# Side-chain replacements in an antibody Fv against a LytR/AlgR family regulator

The target is a LytR/AlgR family response regulator transcription factor from *Tellurirhabdus bombi*.

Target sequence: MKKDILVYLTGEGNYTWLHYLDGNKHLTAQTLKFLQTLLPNYIRIHKSILVNPACIRMIRAFPDSLSGAVVLHDGTELPVSRRRWASMRGQLMRTHYSMKPAYS

Starting Fv, numbered sequentially along each chain: VH: EVQLVESGGGLVQPGGSLRLSCAASGYTFRSSAINWVRQAPGKGLEWVGWITPNRGDKTYAADFKRRFTFSLDTSKSTAYLQMNSLRAEDTAVYYCAKQVDDDDDDDDNSGVWGQGTLVTVSS VL: DIQMTQSPSSLSASVGDRVTITCSASQDILLVLNWYQQKPGKAPKVLIYFANRLESGVPSRFSGSGSGTDFTLTISSLQPEDFATYYCQQQFDLVFTFGQGTKVEIK

Folding the sequences together gives this model.
């Protein structure tokens, strides 16, 4: 009965891994691009990664490489591609996530 | 316009083999998976499996994976279903169907099905 | 495999009636469910994909709703050409599965 929370998705060719909060994974025969159209509130941070913004704890910036990462509540770090990092600052600022590598 | 045309059906004896063809036109063949679906007389739809032209990935429903094989000829925009060790319960109309693909801008070709080809397995 | 259960298996209705068909999945499939219409002697055709998206050329009296495990196909005002068998299918798992079908007949 209880639905698990979908945390992030990773694309793999014609397939996509769905990663759930309880640690379970499911492989679906749908592309990440197609699944993104079902999840308009999720953020495409990488060509192969779509993330649930409600599951983000903080944002880490890497100024030297003009890139960043999303840190989930369980400590998982997901890369934000350089191209997407440059275009995503406005969206990330509206969500009020912590930025900067304060995490150690 | 997107069209799929199945062919190769007919009467075959139990234990025999038959190869079905699915000729595709009107879209970029590499952009969408081809599904195979069958329907026994008076019964519902049963998914046989799919093949992706872009990568050659294949998935078969469990009942078919030992006896049925998918293949492609991309130069002819054609998918094939090879059926071996046929049984009477394999008697059905066999359809091919193009998967919905949002990479394709052609609105006319979403989810297109062929008209089917009849396979009869009987002594 | 994910089992898809349609209800009802058949129904009788009059032209102009509102018709509702349900489809239940044995596990969460998000919105990855299609609806198909099949008339006797004809190939199926796609009505709705991804639970609620109307295929091109399909009349607006058809609509889909639901998510997760419970899905509904609605025909707001049944027309003579809508008497057919309707199938749901999940495409969430690696093995796609159909519901058993719902036959809509003239009362």
């Amino acid at each position: 009965m209880k639905k698990d929370i979908l945390v992030y998705l990773t694309g793999e060719g014609n397939y996509t891994w769905l990663h759930y909060l309880d640690g379970n994974k499911h492989l679906t025969a749908q592309t990440l691009k197609f699944l993104q159209t079902l999840l308009p509130n999720y953020i495409r941070i990488h060509k192969s990664i779509l993330v649930n913004p409600a599951c983000i704890r903080m944002i880490r910036a890497f100024p030297d490489s003009l890139s960043g990462a999303v840190v989930l509540h369980d400590g998982t770090e997901l890369p934000v591609s350089r191209r997407r990092w440059a275009s995503m600052r406005g969206q990330l600022m509206r969500t009020h996530y912590s930025m900067k590598p304060a995490y150690s | 316009e997107v069209q799929l045309v199945e062919s190769g059906g007919g009467l075959v004896q139990p234990g025999g083999s038959l190869r079905l063809s699915c000729a595709a036109s009107g879209y970029t063949f590499r952009s969408s998976a081809i599904n195979w679906v069958r329907q026994a007389p008076g019964k519902g739809l049963e998914w046989v499996g799919w093949i992706t032209p872009n990568r050659g990935d294949k998935t078969y429903a469990a009942d078919f994976k030992r006896r049925f094989t998918f293949s492609l000829d991309t130069s002819k925009s054609t998918a094939y279903l090879q059926m071996n060790s046929l049984r009477a319960e394999d008697t059905a109309v066999y359809y091919c169907a193009k998967q919905v693909d949002d990479d394709d801008d052609d609105d006319d070709n979403s989810g297109v099905w062929g008209q089917g080809t009849l396979v009869t397995v009987s002594s | 495999d994910i089992q898809m259960t349609q209800s009802p298996s058949s129904l009788s209705a009059s032209v102009g009636d509102r018709v509702t068909i349900t489809c239940s999945a044995s596990q969460d499939i998000l919105l990855v469910l299609n609806w198909y219409q099949q008339k006797p002697g004809k190939a199926p055709k796609v009505l709705i994909y991804f639970a609620n998206r109307l295929e091109s050329g399909v009349p607006s009296r058809f609509s889909g709703s639901g998510s997760g495990t419970d899905f509904t196909l609605t025909i707001s005002s049944l027309q003579p050409e809508d008497f057919a068998t309707y199938y749901c299918q999940q495409q969430f798992d690696l093995v796609f599965t159909f519901g058993q079908g719902t036959k809509v007949e003239i009362k």

All structures and effects on binding described here are computed predictions, and none has been tested by experiment.

## Round 1: heavy-chain D103N and light-chain L94K

With heavy-chain D103N and light-chain L94K, the design ranks far lower than the starting Fv, which serves as the template. Originally D103 lies against target K33, and L94 against target Y15, L27 and A29. The variant cannot be placed reliably on the target. Removing a negative charge near a lysine and putting a positive one on a largely nonpolar patch are both plausible causes.

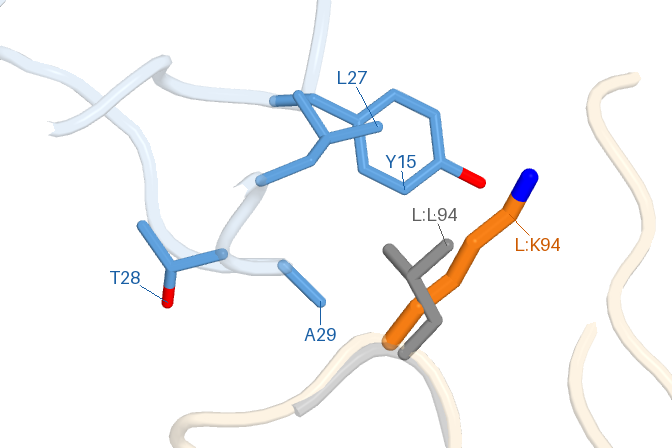
Light-chain L94K is shown with the old side chain in gray, the new one in orange, and target Y15, L27, T28 and A29 in blue. Dashes in these pictures mark polar contacts in a single prediction; the description keeps to bonds found in a majority of the models.

## Round 2: heavy-chain V100I and light-chain D93E

Heavy-chain V100I and light-chain D93E together give a much poorer predicted binder. In the template, V100 rests on target F34, while D93 only grazes target H26, L27 and A29. Each replacement adds just one carbon, yet no dependable binding arrangement emerges. Crowding is possible, but neither position can be singled out.

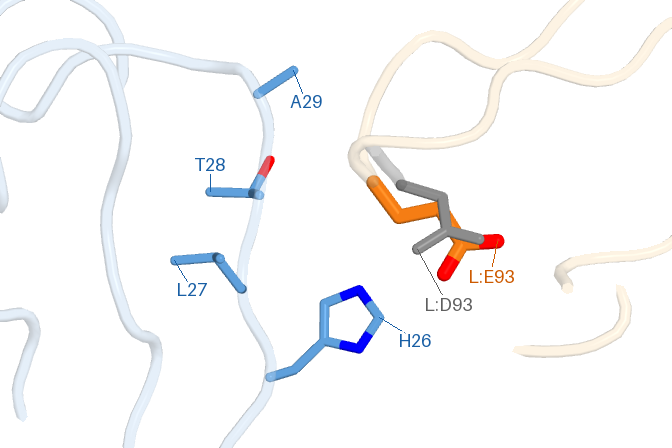
Light-chain D93E appears beside target H26, L27, T28 and A29.

## Round 3: light-chain F96I

Light-chain F96I alone underperforms the template by a wide margin in silico. The phenylalanine ring covers target A29, and with isoleucine the geometry of the complex becomes uncertain. A flat ring may fit against this small target residue in a way that a branched aliphatic side chain does not.

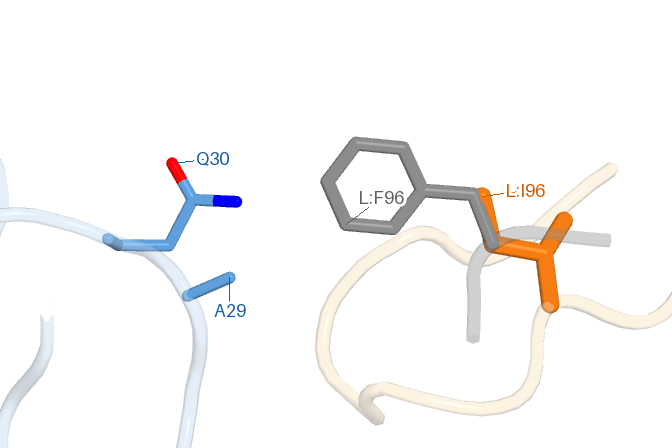
Light-chain F96I is drawn with target A29 and Q30.

## Round 4: heavy-chain D101Q

Heavy-chain D101Q ranks about level with the template and is not adopted. The aspartate has no consistent target partner, and the glutamine merely brushes target F34. Nearby, heavy-chain D104 gains a salt bridge to target K33, so an added ion pair need not improve a design's standing.

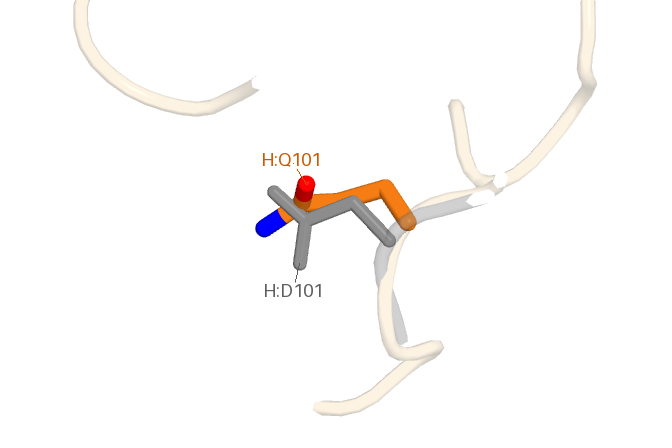
Heavy-chain D101Q is shown with no target residue near enough to draw.

## Round 5: light-chain F50V, F92L and D93Y

The light-chain replacements F50V, F92L and D93Y yield a better predicted binder, which becomes the template. Where D93 scarcely reached the target, Y93 lies along target H26, L27 and T28 and hydrogen-bonds to H26. L92 keeps the contact with target T28 but gives up those that F92 made with target L18 and H26. Its backbone now bonds to the backbone of target A29 instead of to T28.

The smaller V50 retains target F34 while releasing Q30 and L38, and light-chain V32 also reaches F34. Light-chain R53 loses its hydrogen bonds to target T37, and light-chain L94 loses target Y15. Fuller coverage of the target strand by tyrosine may outweigh these losses, although the gain belongs to the three replacements jointly.

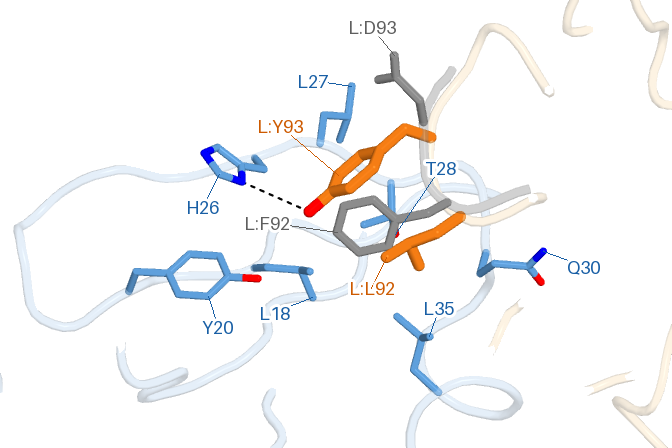
Light-chain F92L and D93Y appear with target L18, Y20, H26, L27, T28, Q30 and L35.

## Round 6: heavy-chain D57E and light-chain L92E

Combining heavy-chain D57E with light-chain L92E drops the design far below the new template. D57 hydrogen-bonds to target N14 and touches Y15, while L92 sits on target T28. The variant gives no trustworthy structure to compare. A longer side chain could misalign the bond to N14, and a carboxylate at position 92 could be costly to shield from water.

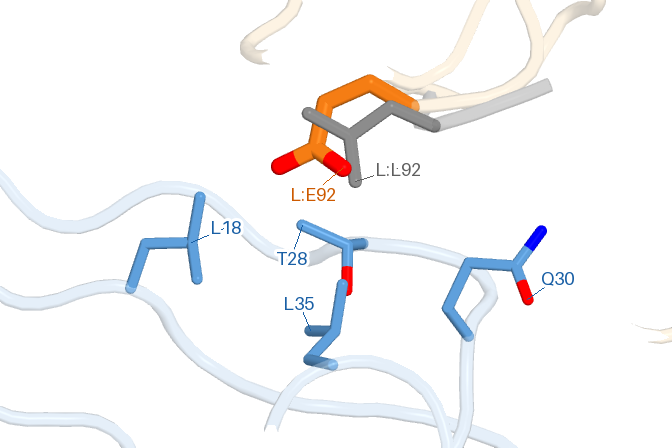
Light-chain L92E is overlaid on the template complex beside target L18, T28, Q30 and L35.

## Round 7: light-chain Q91E

Light-chain Q91E makes a far poorer predicted binder. Q91 hydrogen-bonds to target Q30 through its backbone, which glutamate could also do, yet the variant has no well-defined placement. That contact does not explain the result, and the added negative charge is the likelier liability.

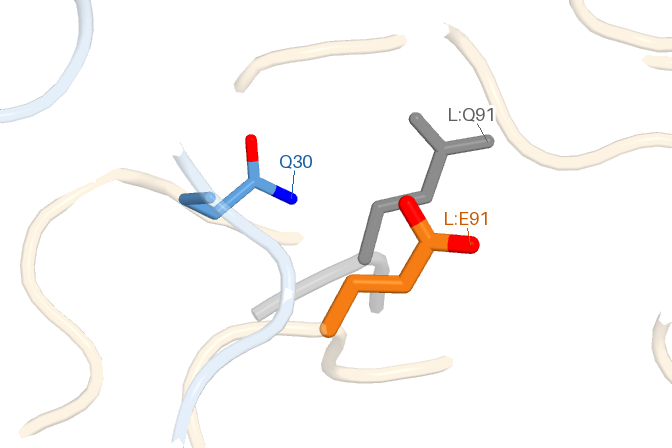
Light-chain Q91E is shown next to target Q30.

## Round 8: light-chain F96A

The design carrying light-chain F96A ranks lower than the template. Alanine no longer holds target A29, and the effect spreads: heavy-chain W50 loses target Y15, and heavy-chain T52 loses target N14. New contacts from light-chain L92 to target L18 and T28, and from light-chain Y93 to target Y20, do not compensate. Since isoleucine also fares poorly here, the ring's shape may help seat both chains.

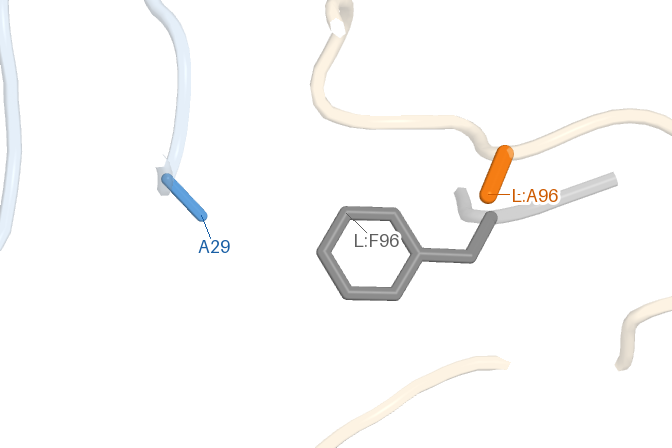
Light-chain F96A is drawn beside target A29.

## Round 9: light-chain L94V

In silico, light-chain L94V falls well short of the template. Leucine contacts target A29, whereas the valine variant settles into no convincing complex. Valine is shorter and branches closer to the backbone, so reach and shape may matter here as well as hydrophobicity. This also fits the earlier pair containing L94K.

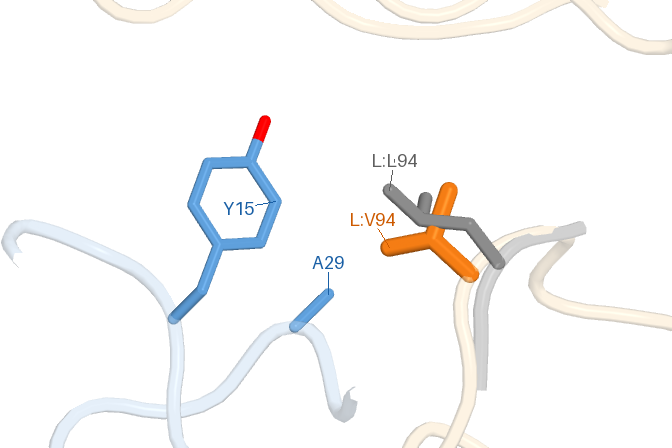
Light-chain L94V is superposed on the template complex with target Y15 and A29.

## Round 10: heavy-chain D104V and D108Q

Heavy-chain D104V and D108Q together outperform the template in silico, and both are carried forward. In this comparison neither position consistently touches the target before or after, but heavy-chain D102 gains a hydrogen bond to target T31. Both sit in a run of aspartates in CDR-H3, where removing charge may ease repulsion within the loop. Their separate contributions are unknown.

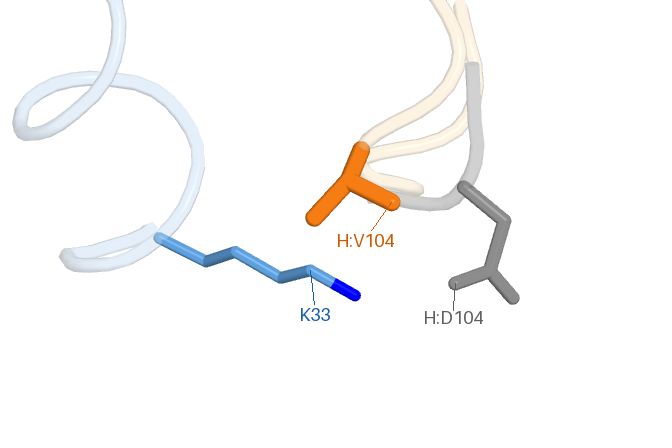
Heavy-chain D104V appears with target K33.

## Round 11: heavy-chain Q108G with light-chain Y93D and V95P

Heavy-chain Q108G with light-chain Y93D and V95P ranks far lower. Of the original residues only Y93 engages the target, along H26, L27 and T28, and the variant's own contacts cannot be assigned reliably. Losing the tyrosine is an obvious suspect, but proline could also distort CDR-L3, and glycine could loosen CDR-H3.

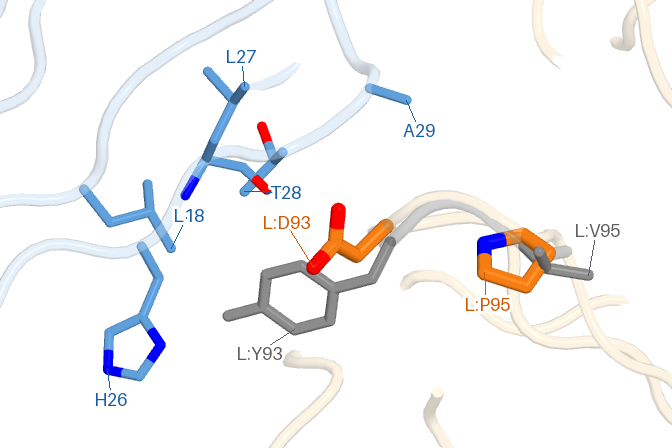
Light-chain Y93D and V95P are overlaid on the template complex near target L18, H26, L27, T28 and A29.

## Round 12: heavy-chain D101Q

On the current template, heavy-chain D101Q ranks higher and is retained. Neither side chain has a lasting target contact, and the bond from heavy-chain D102 to target T31 disappears, so the contacts do not account for the gain. The same replacement is neutral in round 4, which suggests that its value depends on the surrounding sequence, perhaps on a loop that is already less acidic.

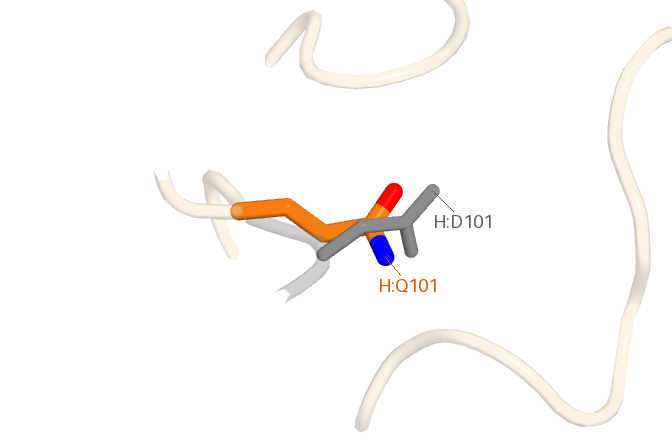
Heavy-chain D101Q appears alone, as no target residue lies within drawing range.

## Round 13: heavy-chain D57N

Heavy-chain D57N produces a much poorer predicted binder. D57 bonds to target N14 and lies against Y15, whereas N57 bonds to target E12 in a shifted complex. Heavy-chain T52 and N54 also lose their hydrogen bonds to N14, and new contacts from heavy-chain D103 to target T31 and K33 do not offset this. Because asparagine is nearly the same size as aspartate, the carboxylate itself probably helps hold CDR-H2 in register.

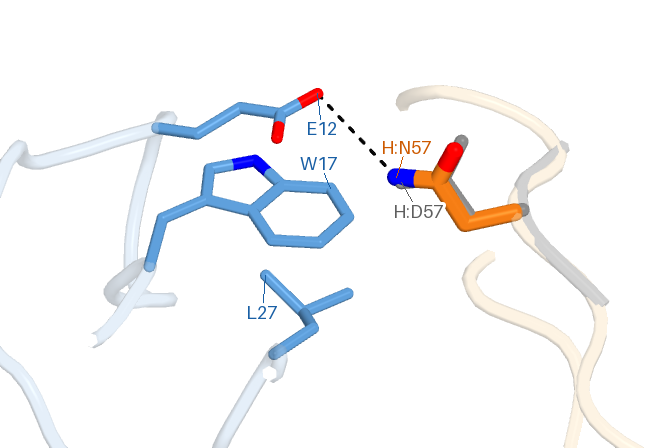
Heavy-chain D57N is shown with target E12, W17 and L27, with the template superposed on the variant complex.

## Round 14: heavy-chain N54D and light-chain L31K

Heavy-chain N54D paired with light-chain L31K underperforms severely in silico. D54 still hydrogen-bonds to target N14, but K31 loses the leucine's glancing contact with target L38. As the Fv shifts, heavy-chain T52 no longer rests against N14, heavy-chain R55 leaves target G13, and light-chain L92 loses its backbone bond to target A29. The light chain gains contacts with target L18 and Y20. Either new charge could drive the rearrangement.

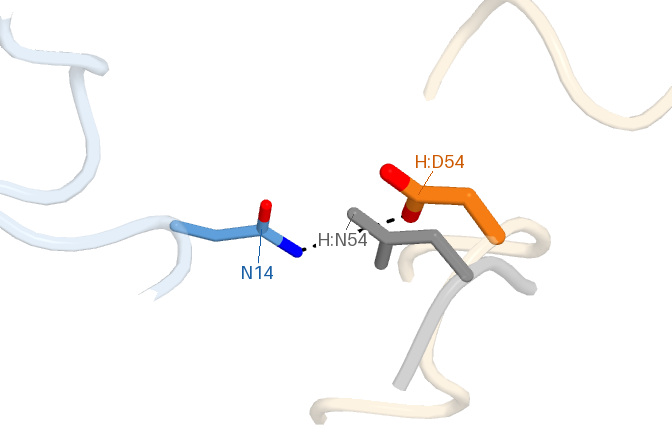
Heavy-chain N54D is drawn next to target N14.

## Round 15: heavy-chain D106G with light-chain L31K and Q91E

A design bearing heavy-chain D106G and light-chain L31K and Q91E ranks far below the template. Position 106 remains without a regular partner, K31 lies against target L38, and E91 keeps the backbone bond to target Q30. The Fv nonetheless moves, picking up contacts with target Y15, L18 and L39 while heavy-chain T52 and N54 lose their bonds to target N14. Q91E is damaging alone in round 7 and may suffice to explain this result.

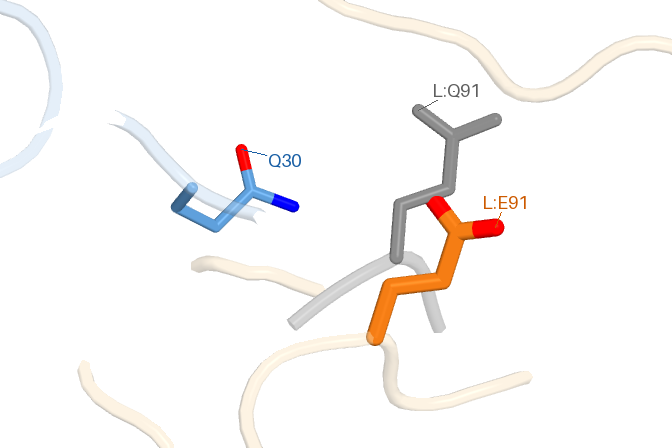
Light-chain Q91E appears alongside target Q30.

## Round 16: heavy-chain D57S and light-chain V32I

Predicted binding is far poorer with heavy-chain D57S and light-chain V32I. The Fv adopts a different binding mode, in which S57 only skims target W17 instead of engaging N14 and Y15. I32 keeps target Q30 but loses F34. The missing carboxylate would agree with round 13, although the bulkier isoleucine may contribute.

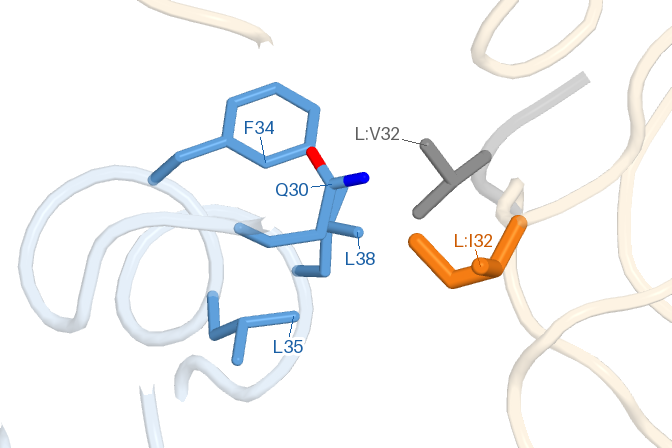
Light-chain V32I is shown with target Q30, F34, L35 and L38.

## Round 17: heavy-chain T52E

Heavy-chain T52E ranks much lower, leaving the template unchanged. Threonine both nestles against target N14 and hydrogen-bonds to it, whereas glutamate hardly meets it. Heavy-chain N54 and D57 lose their bonds to N14 too, and heavy-chain R55 loses target G13, although light-chain Y93 gains target L18. A long acidic side chain near D57 probably disrupts this compact polar site through both size and charge.

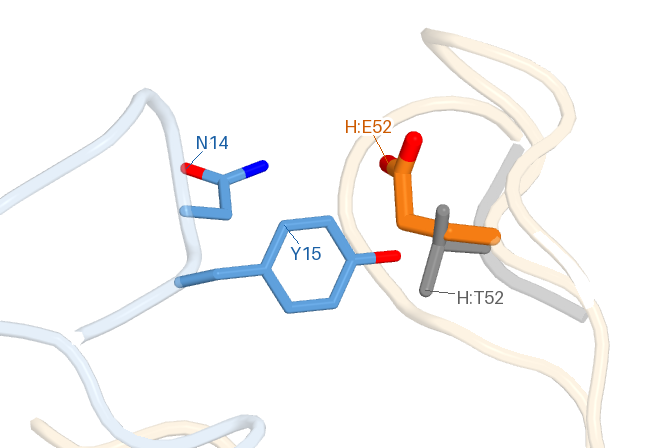
Heavy-chain T52E is drawn with target N14 and Y15, with the template overlaid on the variant complex.

## The resulting design and what the target favors

The best design is the template from round 12, carrying heavy-chain D101Q, D104V and D108Q and light-chain F50V, F92L and D93Y. It is a far better predicted binder than the starting Fv, although its interface is modelled with only moderate confidence.

Final sequence: VH: EVQLVESGGGLVQPGGSLRLSCAASGYTFRSSAINWVRQAPGKGLEWVGWITPNRGDKTYAADFKRRFTFSLDTSKSTAYLQMNSLRAEDTAVYYCAKQVQDDVDDDQNSGVWGQGTLVTVSS VL: DIQMTQSPSSLSASVGDRVTITCSASQDILLVLNWYQQKPGKAPKVLIYVANRLESGVPSRFSGSGSGTDFTLTISSLQPEDFATYYCQQQLYLVFTFGQGTKVEIK

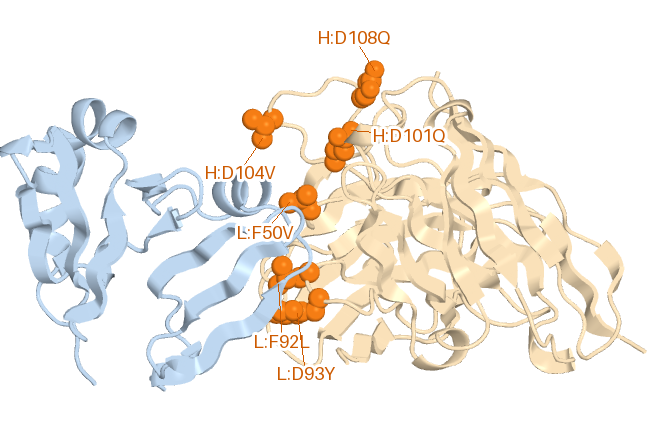
The whole final complex shows the target in pale blue, the Fv in pale orange, and side chains that differ from the start as orange spheres.

The predictions favor short polar side chains around target N14, with heavy-chain T52, N54 and D57 supplying hydrogen bonds. Heavy-chain W50 and R55 flank this site, W50 on target Y15 and A29 and R55 on target G13. Neutralizing D57 or placing glutamate at position 52 is strongly disfavored.

Along target H26 to Q30, the preference is for closely fitted, uncharged light-chain residues: tyrosine at 93, leucine at 92 and 94, and phenylalanine at 96, with backbone hydrogen bonds from Q91 and L92. Single replacements support Q91, L94 and F96, whereas L92 and Y93 are tested only in combinations. Light-chain V32 and V50 offer small nonpolar surfaces to target F34, which heavy-chain D102 also touches.

In CDR-H3, the predictions favor fewer aspartates, possibly for indirect reasons. The final model places heavy-chain V104 against target T37, a contact not evident when the valine is introduced, and heavy-chain D105 in a salt bridge with target K33. The changes to avoid are new charges in CDR-L3, smaller side chains over target A29, and anything that draws CDR-H2 away from target N14.